# A nanobody against a bacterial DUF2249 domain-containing protein

The target is a DUF2249 domain-containing protein from bacteria.

Target sequence: MSQAVTNDLDVRLLAPRDKHATIFARLLELTPGDALRIFNDHDPKPLQYQLQAEHAGEFSWEPEQQGPEEWIIRIRRVISAA

Starting nanobody, numbered sequentially rather than by an antibody scheme: QVQLVESGGGLVQAGDSLRLSCAASGLKDDNYIMGWFRQAPGREREFVASISWKYGISYGTDSVKGRFAISRDNAKNTMYLQMNSLKPEDTAVYYCAAFRPGSDGDDYQYWGQGTQVTVSS

The predicted pose of the binder on its target:
């Protein structure tokens, strides 16, 4: 499937203290159906767990590359069926 | 080793544009994060923008959002900062910097000597 990636964020560009707020601001700005693709130097498990806990059902977690030096994850805002 | 050299600074009027260049040499591979910082007299050095060398993905601080654009040209091993709609508060010495994620941690390890940008009102 050809998916246009409209928003890329290399987390390594951000200061450590800004990473969480920036990622969540970008995710909450997504139009349903769109995605944020993040690039990271480690498996972002804490982010994944927080999305599951605080935003269950709102985003899908779609790994594109799983290390060993680089993780690339596509996080898509789910289209609401309401 | 990695060496960074800035150029393109100068004296301009408010509202003008200016493009800074950062020539890089000695990079091991394309897995570097490159960035621009600035330091005004009497102030601490502050982050301006960064770019992933491999992917060209960029990030910029809110104070310059929409006015400055970071880019790179892999063929020339050069990073650029296009500065538009310059304001007197943009007056500073501008530094380019780099690090390699993982091996250098998450802190910039290589720095240029700086280039002065002065914006008169």
């Amino acid at each position: 499937m050809s998916q246009a990636v409209t928003n890329d964020l290399d987390v390594r560009l951000l200061a450590p203290r800004d990473k969480h707020a920036t990622i969540f601001a970008r995710l909450l700005e997504l139009t349903p159906g769109d995605a944020l693709r993040i690039f990271n130097d480690h498996d972002p498990k804490p982010l994944q767990y927080q999305l599951q806990a605080e935003h269950a059902g709102e985003f899908s977690w779609e790994p594109e590359q799983q290390g060993p030096e680089e993780w690339i994850i596509r996080i898509r805002r789910v289209i609401s069926a309401a | 080793q990695v060496q960074l050299v800035e150029s393109g600074g100068g004296l301009v009027q408010a509202g003008d544009s200016l493009r800074l260049s950062c020539a890089a040499s000695g990079l091991k591979d394309d897995n570097y994060i490159m960035g621009w910082f600035r330091q005004a007299p009497g102030r601490e050095r502050e982050f301006v923008a960064s770019i992933s060398w491999k992917y060209g993905i960029s990030y910029g601080t809110d104070s310059v959002k929409g006015r400055f654009a970071i880019s790179r040209d892999n063929a020339k091993n050069t990073m650029y900062l296009q500065m538009n709609s310059l304001k007197p508060e943009d007056t500073a010495v501008y530094y380019c910097a780099a690090f390699r994620p993982g091996s250098d941690g998450d802190d910039y390890q290589y720095w240029g000597q700086g280039t002065q940008v002065t914006v008169s009102s």

All structures and outcomes here are computed predictions, and none has been checked by experiment.

## The CDR loops around target R12

The first trial makes G102T in the binder's CDR3, where the glycine only grazes target D41. Once it is introduced, the predicted interaction weakens sharply, and the variant cannot be placed reliably on the target. So slight a contact does not explain the loss, though a branched residue may restrict a loop that glycine leaves flexible. The starting design remains the template, the best design so far on which each trial builds.

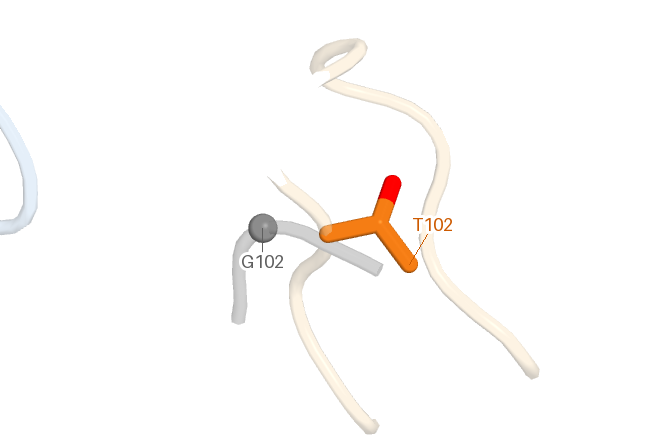
G102T laid onto the earlier pose, with no target residue near enough to draw; close-ups show old side chains in gray, new ones in orange and target residues in blue. Throughout, dashed lines are the polar contacts of just the one model drawn; some don't hold up in repeat predictions, and the text doesn't count them.

Next come Y55F in CDR2 and P101Y in CDR3. Y55 lies against target F39 and E70 and hydrogen-bonds to E70, while P101 rests on target R12. For this variant, predicted affinity falls far below the template's, and no dependable pose emerges. Losing the hydroxyl at 55 or adding bulk at 101 could each be responsible.

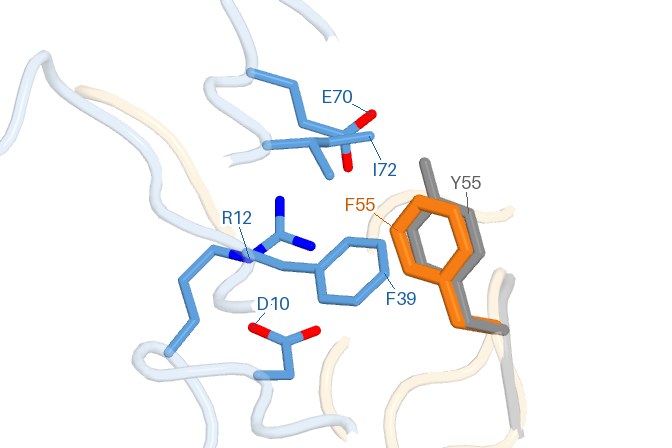
Y55F laid onto the earlier pose, with target R12, F39 and E70.

I33F changes a CDR1 residue that nestles against target R12 and L13. Evaluated alone, it is predicted to hurt binding badly, leaving the binding mode uncertain. The aromatic ring is probably too large for the space that isoleucine fills.

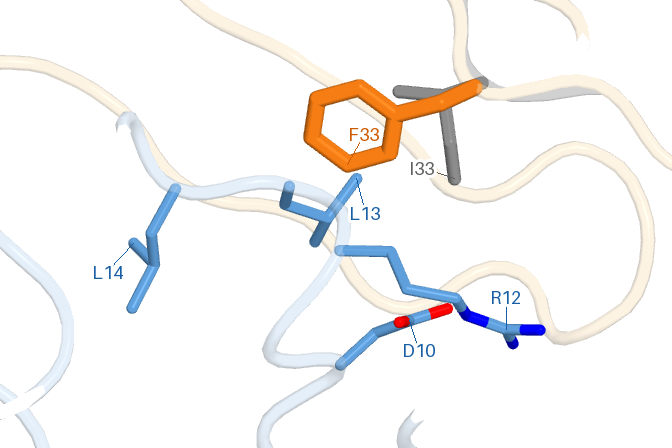
I33F laid onto the earlier pose, with target D10, R12, L13 and L14.

## CDR2 and target L13

S50G and Y59E both fall in CDR2. S50 touches target L13 and hydrogen-bonds to its backbone, and Y59 covers target L13 and L14. Applied together, they are predicted to be highly beneficial, and the variant becomes the template.

G50 now hardly reaches L13, while E59 lies along target L9 and L13 and forms a salt bridge with target R26. Binder I57 also picks up target L9. The gain comes even though binder K54 loses its salt bridge to target E70 and framework K65 ends up near the similarly positive R26. The new charge pair is an attractive explanation, but the smaller residue at 50 may also let CDR2 settle differently, and the trial cannot separate them.

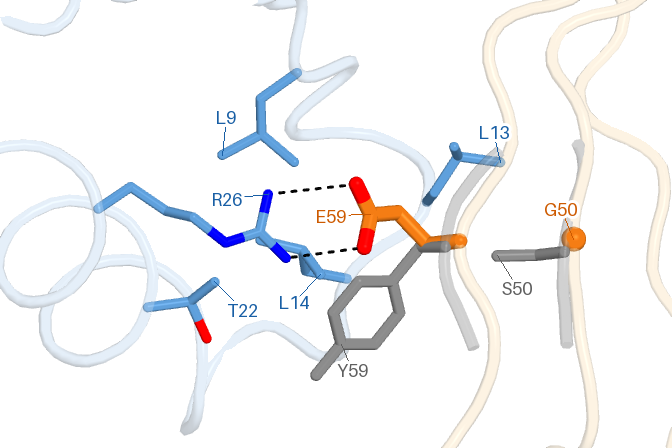
Y59E and S50G, with target L9, L13, L14 and R26.

S58T alters a neighbouring CDR2 serine that just brushes target L13. Carrying it, the binder is predicted to bind better than the template, so it is kept. Threonine's contact is equally marginal and does not explain the gain. Its branched side chain may steady the strand between I57 and E59.

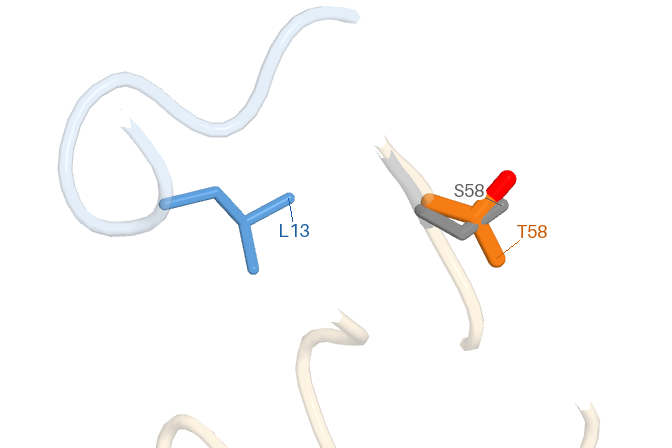
S58T, with target L13.

## CDR3 and the neighbouring loops

G102T returns on this template, paired with D107E in CDR3. G102 still skims target D41, and D107 has no lasting contact. The predicted affinity comes out about even, and neither substitution is kept. T102 now leans on target E69, while E107 remains unengaged. The earlier penalty for threonine therefore seems to depend on its surroundings.

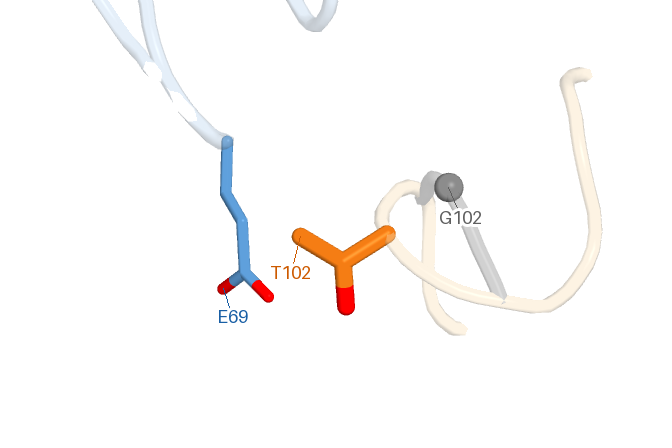
G102T, with target E69.

M34L changes a CDR1 residue at the fringe of target L13, and Y55D replaces the tyrosine against target F39 and E70. Once both are introduced, the modelled interaction weakens greatly and no convincing complex forms. Aspartate would remove the ring and bring a negative charge toward E70, which makes it the likelier cause, although M34L is not tested alone.

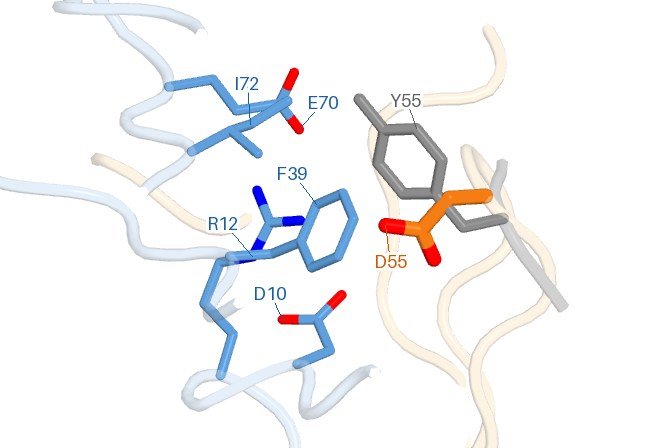
Y55D laid onto the earlier pose, with target D10, R12, F39 and E70.

The next trial combines P101S and G102T, replacing the proline on target R12 and the glycine near target D41. For this variant, predicted affinity drops steeply. S101 no longer holds R12 and only grazes D41, and T102 finds no stable partner. Without proline's rigid ring, the loop may lose its seat on the arginine.

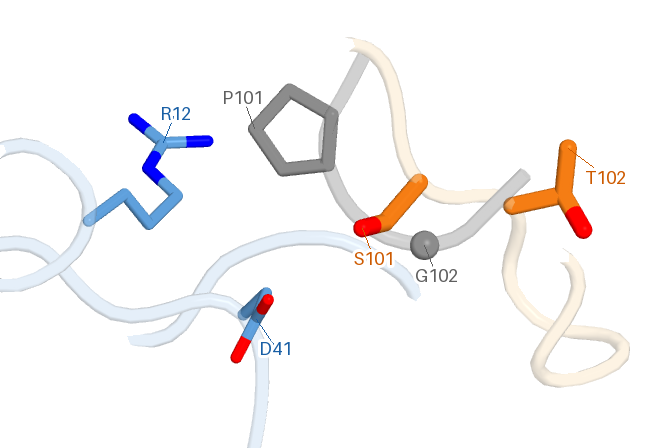
P101S and G102T, with target R12 and D41.

The same two substitutions are then joined by F99K, at a CDR3 phenylalanine that makes only glancing contact with target R12. Evaluated as a trio, they are predicted to help binding, and all three enter the template.

K99 hydrogen-bonds to the backbone of R12, S101 lies against that arginine and bonds to it through its own backbone, and T102 meets target E69. Farther along the loop, binder D106 gains contact with target P16 and a salt bridge to target K19, although binder D104 comes close to another acid, target D41. Only F99K distinguishes this variant from the previous one, so the lysine makes the difference in this background, probably by anchoring CDR3 in a new arrangement. Whether it would help without the other two is unknown.

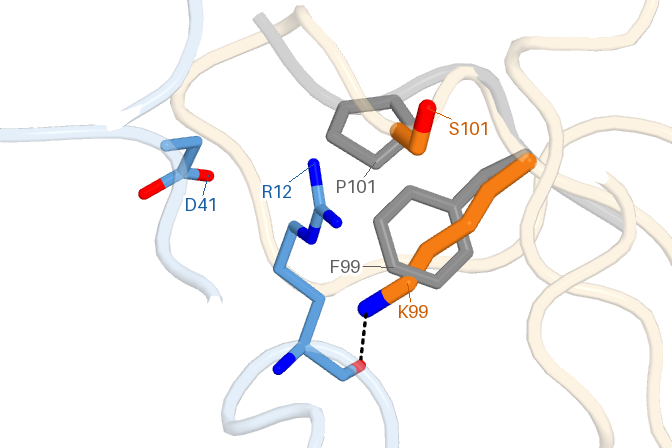
P101S and F99K, with target R12 and D41.

## Around the target's R12–L13 patch

I51D puts a charge at a CDR2 position that scarcely meets target L13. Applied to the template, it is predicted to be strongly detrimental. D51 touches L13 just as lightly, but binder I57 loses target L9, and binder K54 regains its salt bridge to target E70. This isoleucine usually faces a nanobody's core, so an acid there may distort CDR2. Recovering the salt bridge does not appear to compensate.

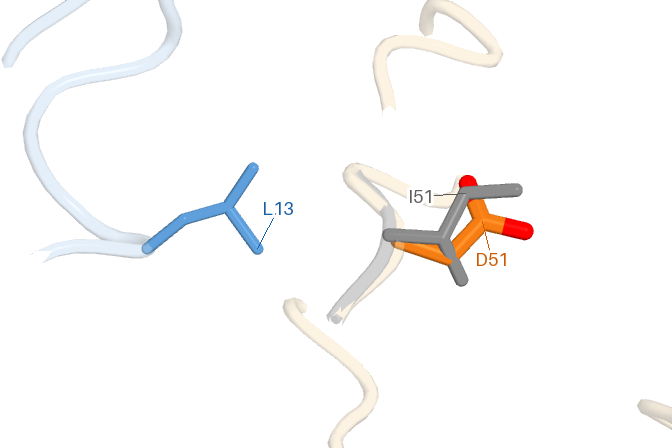
I51D, with target L13.

S103F enlarges a CDR3 residue on the margin of target D41. Carrying it, the binder is expected to bind much like the template, which stays unchanged. The ring makes no more contact than the serine did, so the added hydrophobic surface seems to go unused.

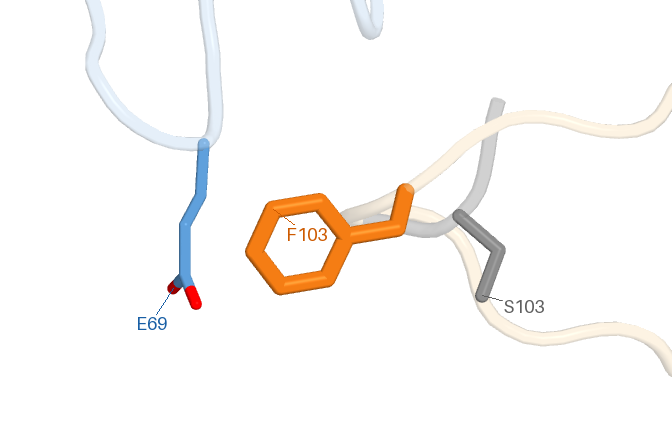
S103F, with target E69.

I33V, Y55M and S101R change all three CDRs at once. I33 sits on target R12 and L13, Y55 on target F39 and E70, and S101 on R12. The predicted affinity comes out far behind, with no trustworthy pose. Valine shortens one contact, methionine lacks both ring and hydroxyl, and arginine brings a positive charge toward R12. Any of these could contribute.

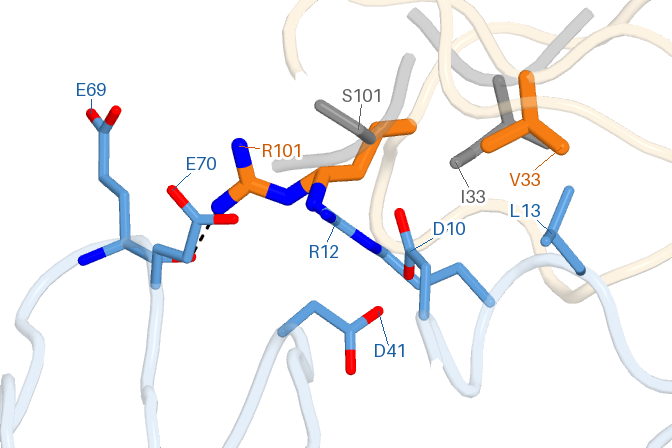
S101R and I33V, with target residues including R12, L13 and E69.

K28T changes a CDR1 lysine that has no consistent contact with the target. Once it is introduced, the predicted interaction persists essentially unaltered, and it is not adopted. Threonine makes no regular contact either, as fits a position outside the interface.

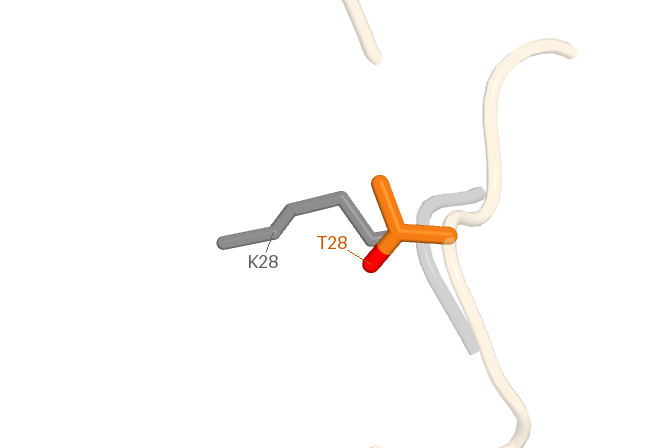
K28T, with no target residue near enough to draw.

## CDR3 beside target D41

M34F and D104G replace the CDR1 methionine bordering target L13 and the CDR3 aspartate next to target D41. For this variant, predicted affinity stays level, so the template stands. F34 remains peripheral, while G104 makes a backbone hydrogen bond to D41. Removing the apparent repulsion brings no net gain, perhaps because it is weak or because glycine loosens the loop.

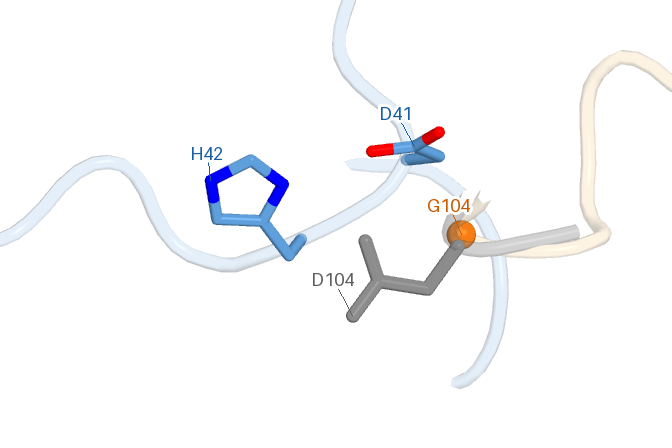
D104G, with target D41 and H42.

G105T alters the next CDR3 residue, which makes only slight contact with target D41. On evaluation, it is predicted neither to help nor to hurt, and it is left out. T105 is just as marginal, suggesting room for a side chain but little for it to grip.

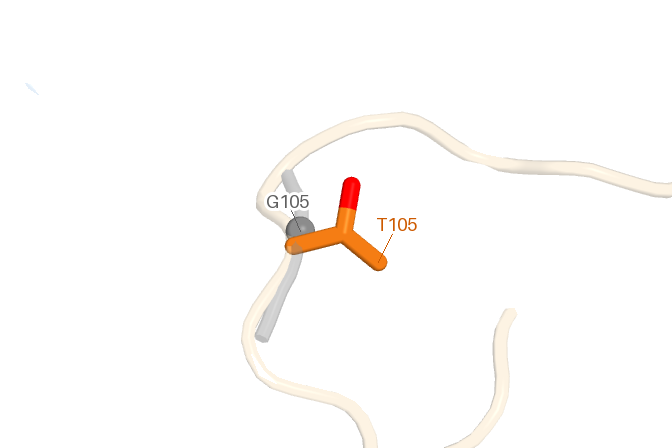
G105T, with no target residue near enough to draw.

G50S, K99R and D104S come together. G50 lies at the edge of target L13, K99 bonds to the backbone of target R12, and D104 sits near target D41. Applied to this binder, the set is predicted to be detrimental and is dropped.

S50 recovers its contact and hydrogen bond with L13, R99 keeps the bond to R12, and S104 only brushes D41. Binder I57 also gains L13, and binder K65 is no longer close to target R26. These contacts look favorable and do not explain the decline. Serine at 50 or the bulkier arginine might shift the fit, but neither is isolated.

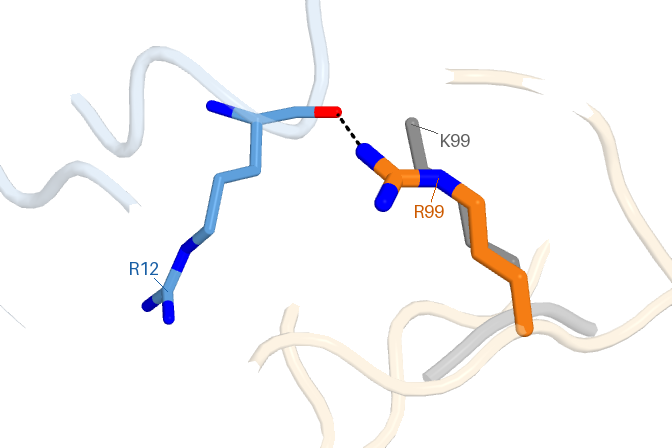
K99R, with target R12.

## CDR2 against the target's strands

I57M changes the CDR2 residue spanning target D8, L9, D10 and F39, and it is paired with D104E, at the CDR3 acid near target D41. Carrying both, the binder is predicted to bind like the template, so neither is retained. M57 covers the same residues, E104 lies against target D41 and H42, and binder G105 gains a backbone hydrogen bond to D41. Methionine seems an adequate hydrophobic substitute, while the extra CDR3 contacts yield no evident benefit.

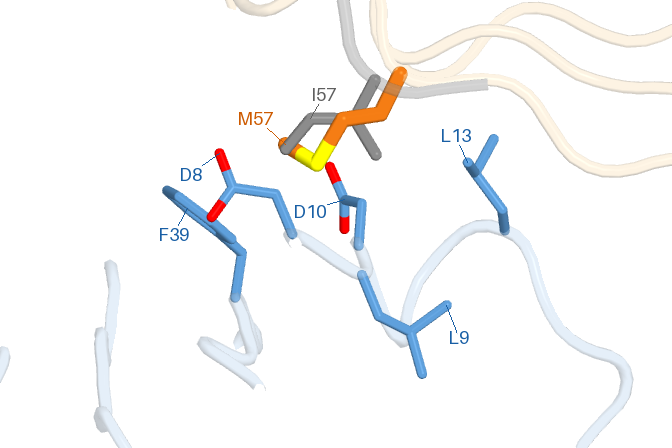
I57M, with target D8, L9, D10 and F39.

G50N, K54G and Y55L all lie in CDR2. G50 and K54 lightly touch target L13 and E70 respectively, and Y55 holds target F39 and E70. The predicted affinity comes out well behind the template's, by a large margin, and the pose cannot be resolved. Leucine cannot supply tyrosine's hydrogen bond, but crowding at 50 or extra flexibility at 54 may matter too.

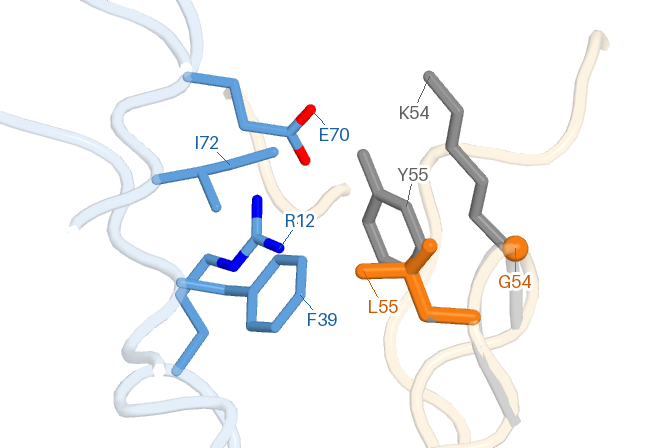
Y55L and K54G laid onto the earlier pose, with target R12, F39, E70 and I72.

## What this target wants from a binder

The best design carries S50G, S58T, Y59E, F99K, P101S and G102T. It is predicted to bind far better than the starting nanobody, with a confidently modelled interface.

Final sequence: QVQLVESGGGLVQAGDSLRLSCAASGLKDDNYIMGWFRQAPGREREFVAGISWKYGITEGTDSVKGRFAISRDNAKNTMYLQMNSLKPEDTAVYYCAAKRSTSDGDDYQYWGQGTQVTVSS

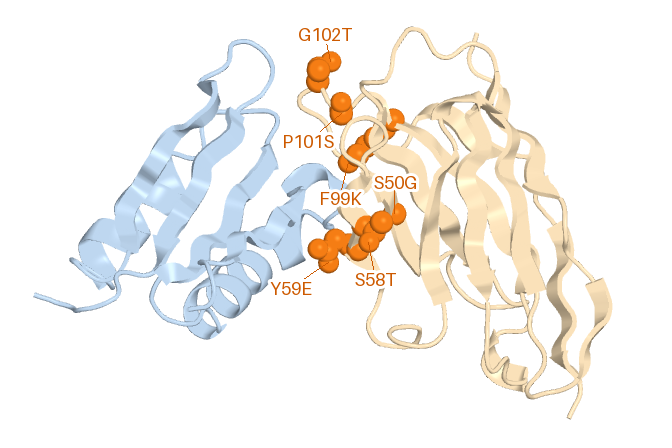
The whole final complex, with the target in pale blue, the binder in pale orange and side chains that differ from the start as orange spheres.

The predictions favor a binder that surrounds target R12 and L13 and extends over the adjacent strands. Binder position 33 suits a compact aliphatic side chain such as isoleucine, and 57 suits isoleucine or apparently methionine across target D8–D10 and F39. Binder S52, never varied, hydrogen-bonds to target D10. Tyrosine at 55 offers a ring for target F39 and a hydroxyl for target E70. Every variant lacking it fares much worse, though each also carries other substitutions.

At the edges, the favored design answers positive target residues with acids, pairing binder E59 with R26 and binder D106 with K19. E59 is best kept with G50 and T58. In CDR3, the predictions favor K99, S101 and T102 as a set, holding target R12 and reaching target E69.

They argue against an aromatic ring at binder position 33, an acid at 51, and the S101–T102 pair without the change at 99. Substitutions at binder positions 28, 103–105 and 107 bring no predicted gain, even where they add a contact or remove an apparent repulsion.